# Designing a nanobody against a YCII-related protein

The target is a YCII-related domain-containing protein from an Anaerolineae bacterium.

Target sequence: MYVINYTPGAAWIAGQSISDQPLMEHSSYLQQLFDEQRLLFAGPFLDNAGGMAIISVQNEVEAQAIVNCDPAVVNQIFQASLHPWLTLFDSHAGKSLKSRSANEA

Starting nanobody, numbered sequentially along the chain: QVQLQESGGGLEQAGDSLRLSCAASGLTFSNYISGWFRQAPGKEREFVAYIVSTSGSTYYTNSVKGRFTISRDNAKNTVYLQMNSLKPEDTAVYYCARRDWWGLPEEEKSYQYWGQGTQVTVSS

Modelled complex:
Amino acid sequence: MYVINYTPGAAWIAGQSISDQPLMEHSSYLQQLFDEQRLLFAGPFLDNAGGMAIISVQNEVEAQAIVNCDPAVVNQIFQASLHPWLTLFDSHAGKSLKSRSANEA
Amino acid sequence: QVQLQESGGGLEQAGDSLRLSCAASGLTFSNYISGWFRQAPGKEREFVAYIVSTSGSTYYTNSVKGRFTISRDNAKNTVYLQMNSLKPEDTAVYYCARRDWWGLPEEEKSYQYWGQGTQVTVSS
């Protein structure tokens, strides 16, 4: 698995929250990765520091291609760092997150 | 395009309960954030609660925490707001909103789609 850490890039609109950034194409891109089962988790940081994604792909070359094709990275709204990641603690192993949380909220 | 319709508003007494529904139709994504906002007479519209469609994670403004519960039924494409222990201060038009892109869920400007609103009136 790989972690993508997004932070404000050169085209980030200064003094504005992530809600004011032109991230519609980025969100569509993440939806496509999710539908292809290549995206496990993604979302913005609530302190306006940027966001992160966790991707499940075969190798680092594929992971880097995902970052390089990301519209938010291409358009410099975000800068991104890519980190290969080992899950050491996993409270959801063998369980559906949707099944655990959806029924109560 | 997504269309949202609230229902379930009405006149209640203080201490009573009410459930609001927000049905979504049209071309929707499975990954969305849905929020409830409210606008009291003469006031700015304010955040009440949000829910994340996939995880079921929720957040509430302080004045409703412990009294209101947001939930969803993804099969029915519907979000609910269960309002318990109603107070006169909860009197407002309640709006549901939805977004399928990144944004801060408490900020109304981050939401793409809005319902027309449903009136909730709480008598003392």
């Amino acid at each position: 698995m790989y972690v993508i850490n997004y932070t404000p890039g050169a085209a980030w609109i200064a003094g504005q929250s992530i809600s004011d950034q032109p991230l519609m194409e980025h969100s569509s891109y993440l939806q496509q990765l999710f539908d292809e089962q290549r995206l496990l988790f993604a979302g913005p940081f609530l302190d306006n520091a940027g966001g992160m994604a966790i991707i499940s792909v075969q190798n680092e070359v594929e992971a880097q291609a995902i970052v390089n094709c990301d519209p938010a990275v291409v358009n410099q709204i975000f800068q991104a760092s890519l980190h290969p990641w080992l899950t050491l603690f996993d409270s959801h192993a063998g369980k559906s997150l949707k099944s655990r949380s959806a029924n109560e909220a | 395009q997504v269309q949202l319709q609230e229902s379930g508003g009405g006149l209640e007494q203080a201490g009573d309960s009410l459930r609001l529904s927000c049905a979504a139709s049209g071309l929707t994504f499975s990954n969305y954030i849905s929020g409830w906002f409210r606008q009291a007479p003469g006031k700015e519209r304010e955040f009440v609660a949000y829910i994340v469609s996939t995880s079921g994670s929720t957040y509430y403004t302080n004045s409703v925490k412990g009294r209101f519960t947001i939930s969803r039924d993804n099969a029915k494409n519907t979000v609910y707001l269960q309002m318990n222990s109603l107070k006169p201060e909860d009197t407002a038009v309640y709006y549901c909103a939805r977004r399928d892109w990144w944004g801060l869920p408490e900020e109304e400007k981050s939401y793409q789609y809005w319902g027309q609103g449903t009136q909730v009136t709480v008598s003392s």

All structures and outcomes here are computed predictions, plausible but not confirmed by measurement.

## CDR3 and CDR1 along the target's helices

Q: The nanobody's W101, in CDR3, rests against target M24. What does W101N do?

A: Predicted binding is about the same, so the starting design remains the template, the best design so far on which each trial builds. The smaller asparagine still lies against target M24, which suggests that this contact does not need a large aromatic ring.

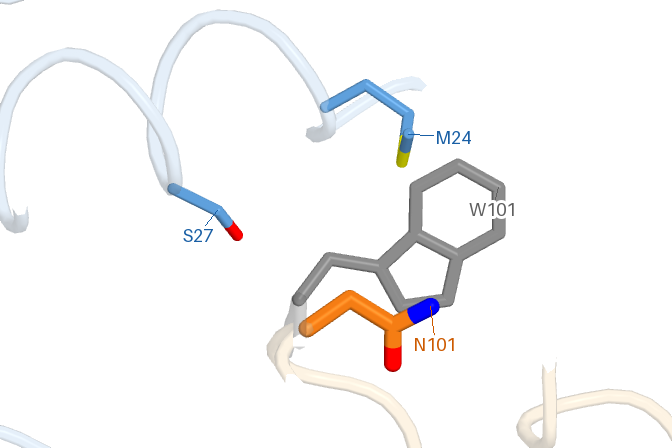
W101N beside target M24 and S27, with the old side chain in gray, the new one in orange and target residues in blue. Here and below, any dashes link polar atoms that lie close in one sampled model; some don't hold up in repeat predictions, and the text doesn't count them.

Q: In CDR1, N31 hydrogen-bonds to target Q31 and leans on target F34. How does N31T fare?

A: It is predicted to boost binding, and T31 joins the template. Threonine keeps a hydrogen bond to target Q31 and adds a backbone one. Binder T54 takes over the contact with target F34, while binder W102 loses touch with target A42. Better hydrogen bonding to the helix may explain the gain.

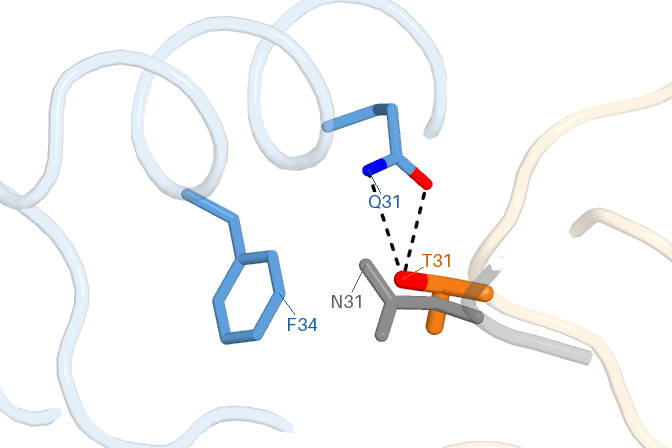
N31T with target Q31 and F34.

Q: Binder F29 grazes target S28 and Q31, and binder K109 lies against target D20, forming a salt bridge. What happens with F29P and K109R together?

A: The pair scores level with the template, which stays as it is. P29 has no lasting target contact. R109 preserves the salt bridge and adds a hydrogen bond to target S17, and binder W102 regains target A42. Either positive side chain seems able to pair with the aspartate.

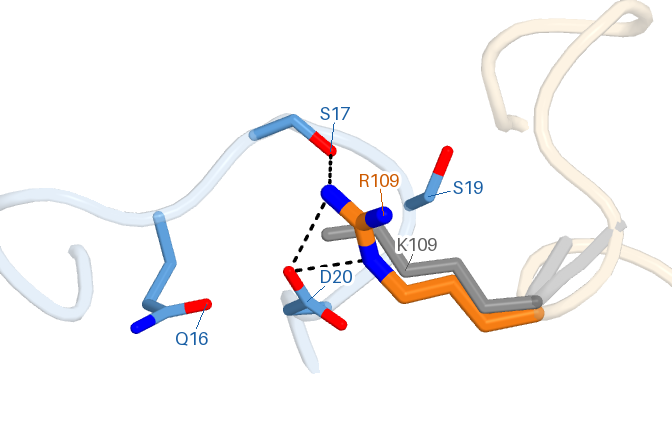
K109R near target Q16, S17, S19 and D20.

## The CDR3 tip and its neighboring loops

Q: Binder L104 nestles among target I18, L46 and N48, with a backbone hydrogen bond to target S19. What is the effect of L104F?

A: Predicted binding is weaker, and leucine stays. Phenylalanine keeps those contacts and reaches target S17, and binder W102 picks up target A42. However, binder P105 loses target L46, and binder E107 loses its hydrogen bond to target S17. The larger ring probably makes room at its neighbors' expense.

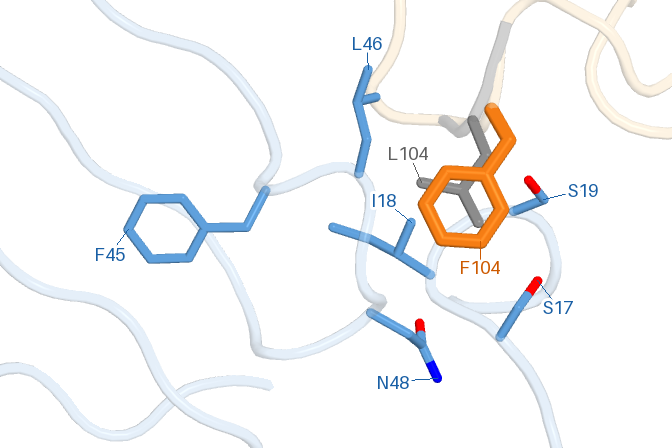
L104F among target S17, I18, S19, L46 and N48.

Q: Binder S30 skims target Q31 and D35, binder D100 brushes target S27, and binder S57 has no regular partner. What if S30K, S57E and D100E are combined with L104T, beside target I18, L46 and N48?

A: The combination is expected to reduce affinity and is set aside. K30, E57 and E100 remain as peripheral as their predecessors. T104 retains only the backbone bond to target S19. Binder P105 and K109 no longer nestle against target L46 and D20, respectively, and binder E107 loses its bond to target S17. Threonine may be too small and polar for leucine's place, though the trial does not isolate it.

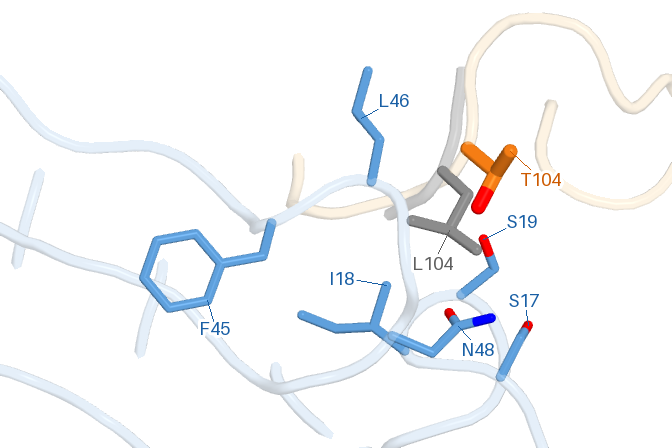
L104T with target I18, S19, L46 and N48.

Q: Binder S30 sits at the fringe of target Q31 and D35, while S55 in CDR2 makes no consistent contact. How do S30W and S55P perform?

A: They score below the template and are dropped. Neither new residue settles on the target, and binder T54 loses its contact with target F34. Proline restricts the backbone and might displace the adjacent T54, but the tryptophan could also contribute.

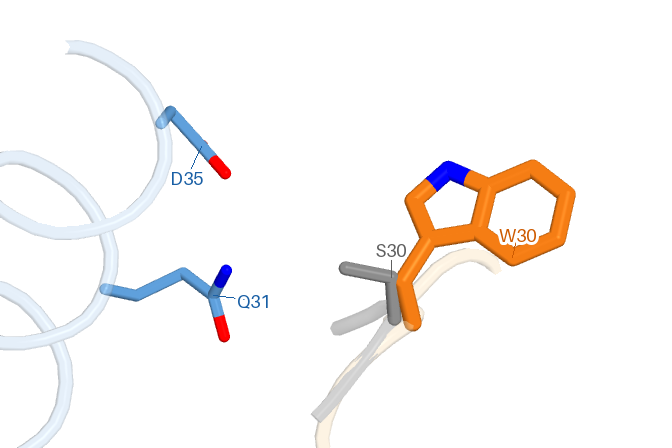
S30W near target Q31 and D35.

Q: P105 in CDR3 sits against target L46. What follows from P105D?

A: It is predicted to destabilize the complex greatly, so proline stays. The nanobody can no longer be placed reliably, leaving its new contacts unknown. A charged aspartate is probably a poor neighbor for leucine, and the loop may also depend on proline's rigidity.

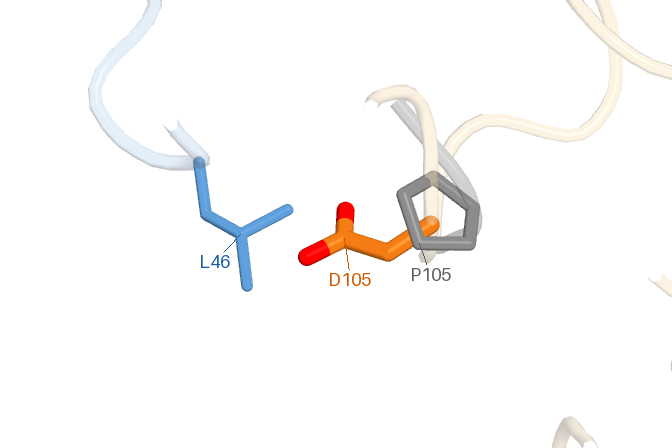
P105D beside target L46, with the variant overlaid on the template's pose.

Q: Binder S30 has only glancing contact with target Q31 and D35, as does binder Y50 with target L46. What do S30I and Y50D bring?

A: Predicted binding is far weaker, and neither change is kept. No dependable bound arrangement emerges, and the faint original contacts do not explain so large a drop. One possibility is that Y50 supports the nanobody's own loops in a way aspartate cannot.

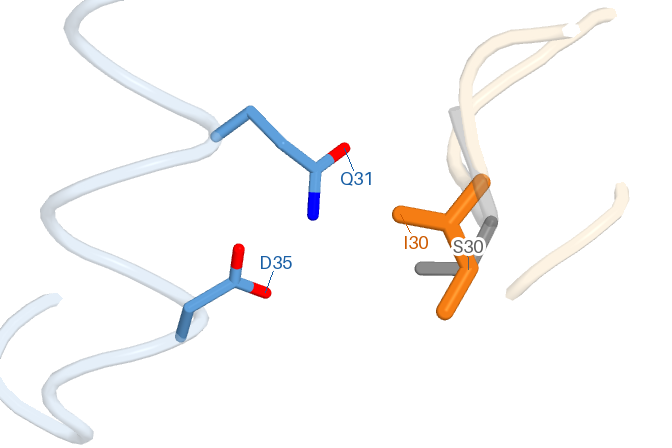
S30I alongside target Q31 and D35.

Q: Binder W102 is surrounded by target Y6, I18, H26, L30, G43, P44 and G51, with a backbone hydrogen bond to target S27. Its neighbor G103 lightly meets target I18, S19 and P44. What about W102Q with G103S?

A: This variant scores far below the template and is discarded. Its position on the target is uncertain. Glutamine probably cannot fill the largely nonpolar pocket as tryptophan's broad ring does, although replacing a flexible glycine could also strain the loop.

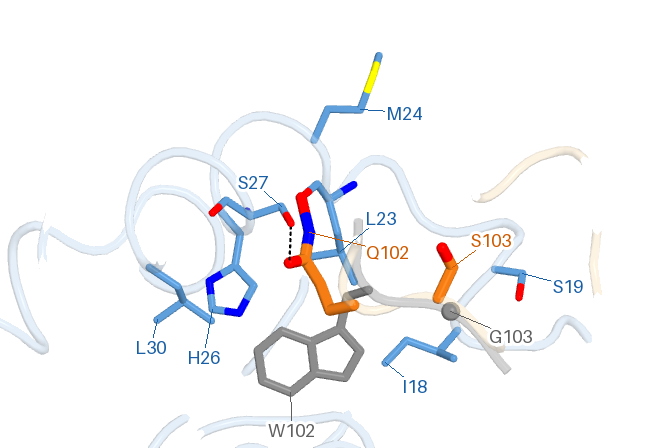
W102Q and G103S amid target I18, S19, H26, S27 and L30.

## CDR2 and the CDR3 contact patch

Q: G56 in CDR2 has no persistent contact with the target. Does G56D make a difference?

A: Expected affinity is essentially unchanged, and the template keeps glycine. Aspartate finds no steady partner either, so this position appears to tolerate a charge without benefiting from it.

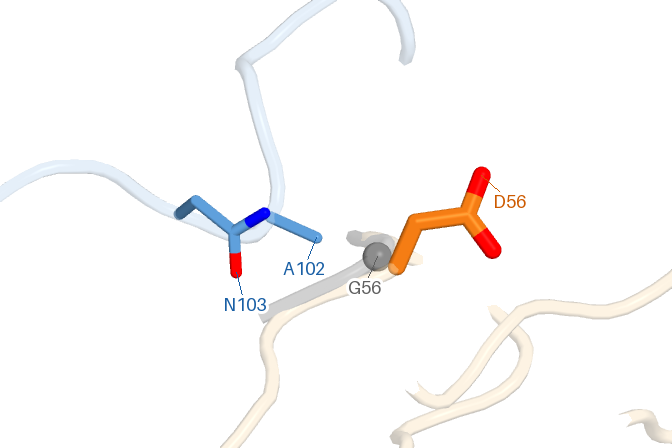
G56D with target A102 and N103.

Q: Binder W102 fills the pocket around target H26 and L30, and binder L104 covers target I18, L46 and N48. How does the complex respond to W102S plus L104F?

A: The pair is predicted to diminish binding sharply and is not carried forward. The modelled placement is too doubtful to give contacts. Since L104F alone carries a milder penalty, the further loss likely comes from leaving a small serine in tryptophan's pocket.

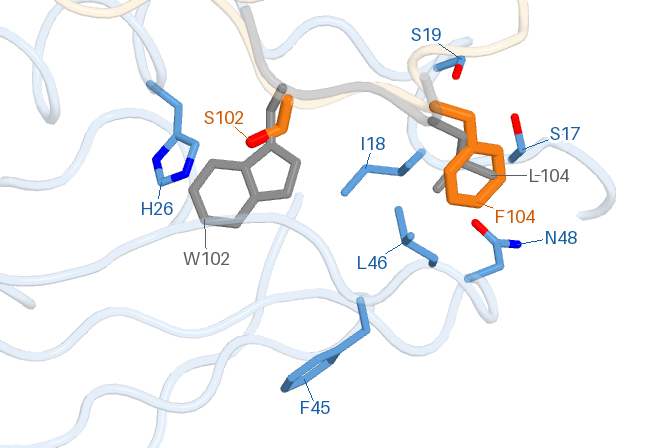
W102S and L104F near target I18, H26, L46 and N48.

Q: Binder T54 touches target F34, and binder E107 hydrogen-bonds to target S17 and S19. Where do T54I and E107T lead?

A: They are expected to reduce affinity severely, and the template stands. No trustworthy picture of the complex results. Threonine is shorter than glutamate and uncharged, so it may fail to bridge the serines, but its effect cannot be separated from that of T54I.

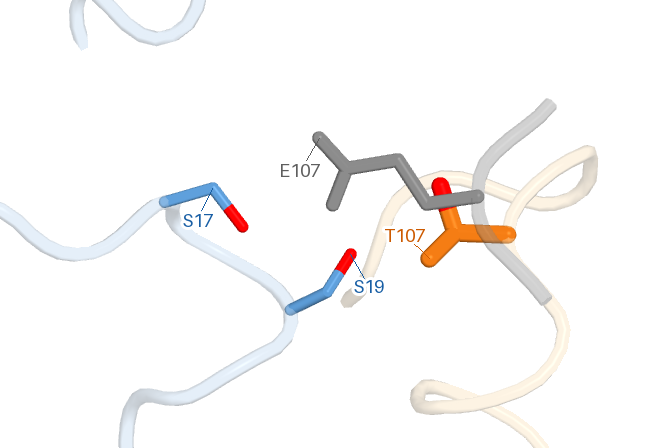
E107T next to target S17 and S19.

## The rim around target S19, M24 and Q31

Q: Binder W101 lies on target M24, and binder S110 just reaches target S19. What happens when W101N is paired with S110A?

A: Predicted binding is stronger, and both changes enter the template. N101 only skims target M24 and S27, and A110 stays at the edge of target S19, so the contacts offer no clear explanation. W101N alone is neutral in the starting design, which points to S110A or to the combination in this newer background.

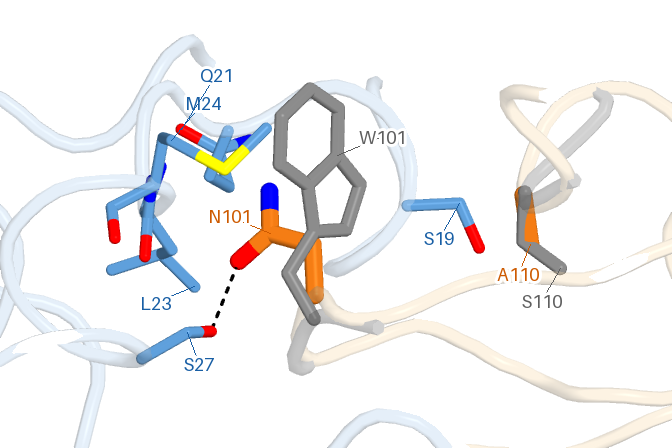
W101N and S110A with target S19, M24 and S27.

Q: Binder F29 brushes target Q31, while binder S57 has no settled contact. What comes of F29S and S57L?

A: Together they are predicted to stabilize the complex, and this becomes the template. S29 hydrogen-bonds to target Q31, although binder T31 gives up its backbone bond to that residue. L57 grazes target R100 and E104. A small polar side chain may suit the glutamine better than a phenyl ring, but either change could be responsible.

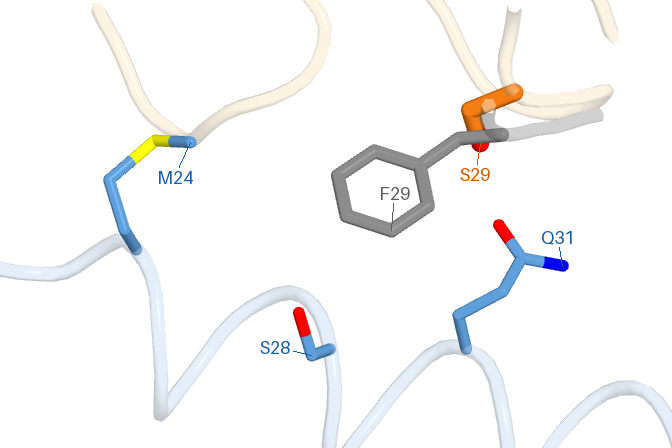
F29S beside target M24, S28 and Q31.

Q: Binder I33 has no steady partner, and binder L57 faintly contacts target R100 and E104. In CDR3, R99 hydrogen-bonds to the backbone of target S19, and D100 skims target S27. How do I33V, L57T, R99Y and D100N work out?

A: The set is expected to enhance affinity, and all four pass into the template. V33, T57 and Y99 make no lasting target contact, while N100 brushes target M24 and S27. Binder S30 loses a hydrogen bond to target Q31, and binder N101 loses contact with target L23. These shifts do not account for the gain, which might come from how the loops support one another.

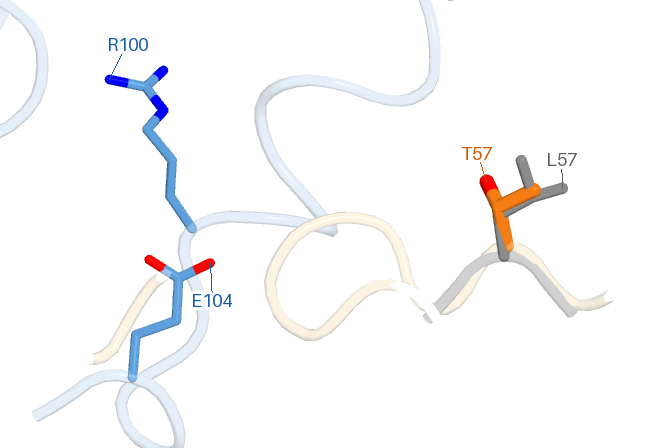
L57T near target R100 and E104.

Q: Binder N101 now rests on target M24 and hydrogen-bonds to target S27, while binder A110 is marginally in touch with target S19. What do N101F and A110N do?

A: The variant scores far below the template and is left behind. F101 keeps the contact with target M24 but lacks the bond to target S27. N110 bonds to target S19, and binder S29, S30 and T31 gain bonds to target Q31. Meanwhile, binder P105, E107 and K109 lose contacts with target L46, S17 and S19, respectively. The disturbance to CDR3 seems to outweigh the added bonds.

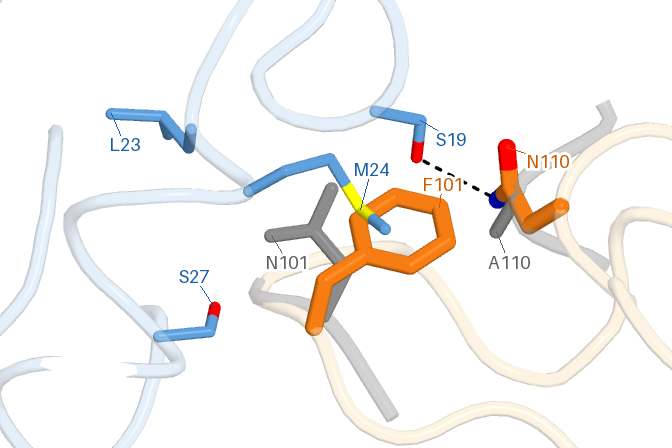
N101F and A110N among target S19, L23, M24 and S27.

Q: Binder A110 sits at the margin of target S19. What does A110N do by itself?

A: It is predicted to diminish binding, so alanine stays. N110 presses against target S19 and hydrogen-bonds to it, binder S29 bonds to target Q31, and binder W102 reaches target L23. Yet binder N101 loses its bond to target S27, and binder K109 no longer fits closely against target S19 and D20. The larger residue may nudge CDR3 out of place. The milder drop suggests that N101F adds its own penalty in the previous trial.

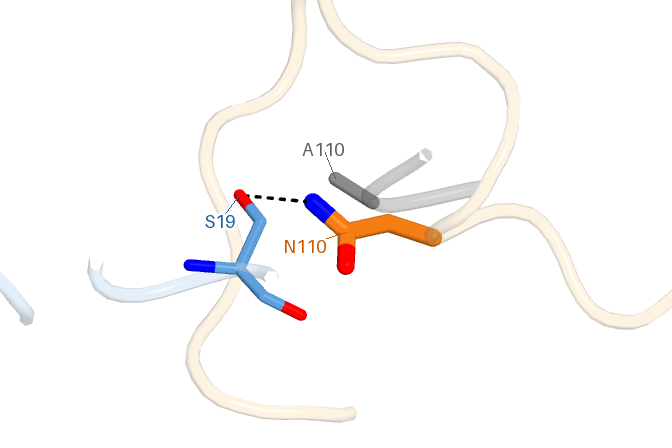
A110N beside target S19.

## The interface as a whole

The best design carries F29S, N31T, I33V, S57T, R99Y, D100N, W101N and S110A. Its predicted binding is far stronger than that of the starting nanobody, and its interface is modelled with confidence.

Final sequence: QVQLQESGGGLEQAGDSLRLSCAASGLTSSTYVSGWFRQAPGKEREFVAYIVSTSGTTYYTNSVKGRFTISRDNAKNTVYLQMNSLKPEDTAVYYCARYNNWGLPEEEKAYQYWGQGTQVTVSS

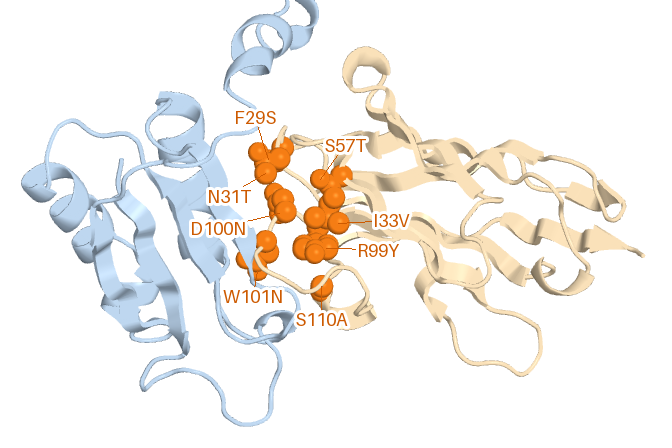
The final complex, with the target in pale blue, the binder in pale orange and side chains that differ from the start as orange spheres.

The predictions favor keeping the core of CDR3 intact. Binder W102 supplies a large aromatic ring for the pocket around target Y6, I18, H26 and L30. Binder L104 offers a medium-sized nonpolar side chain to target I18, L46 and N48, and binder P105 adds a rigid contact with target L46. On the polar side, the binder's glutamate at 107 spans target S17 and S19, and a positive charge at 109 pairs with target D20.

Around that core, the predictions favor modest side chains on the binder: threonine at 31 to hydrogen-bond with target Q31, asparagine at 101 beside target M24 and S27, and alanine at 110. They argue against shrinking W102, making 104 bulkier or smaller and polar, putting a negative charge at 105, or adding hydrogen bonds at the rim at the cost of CDR3's existing contacts.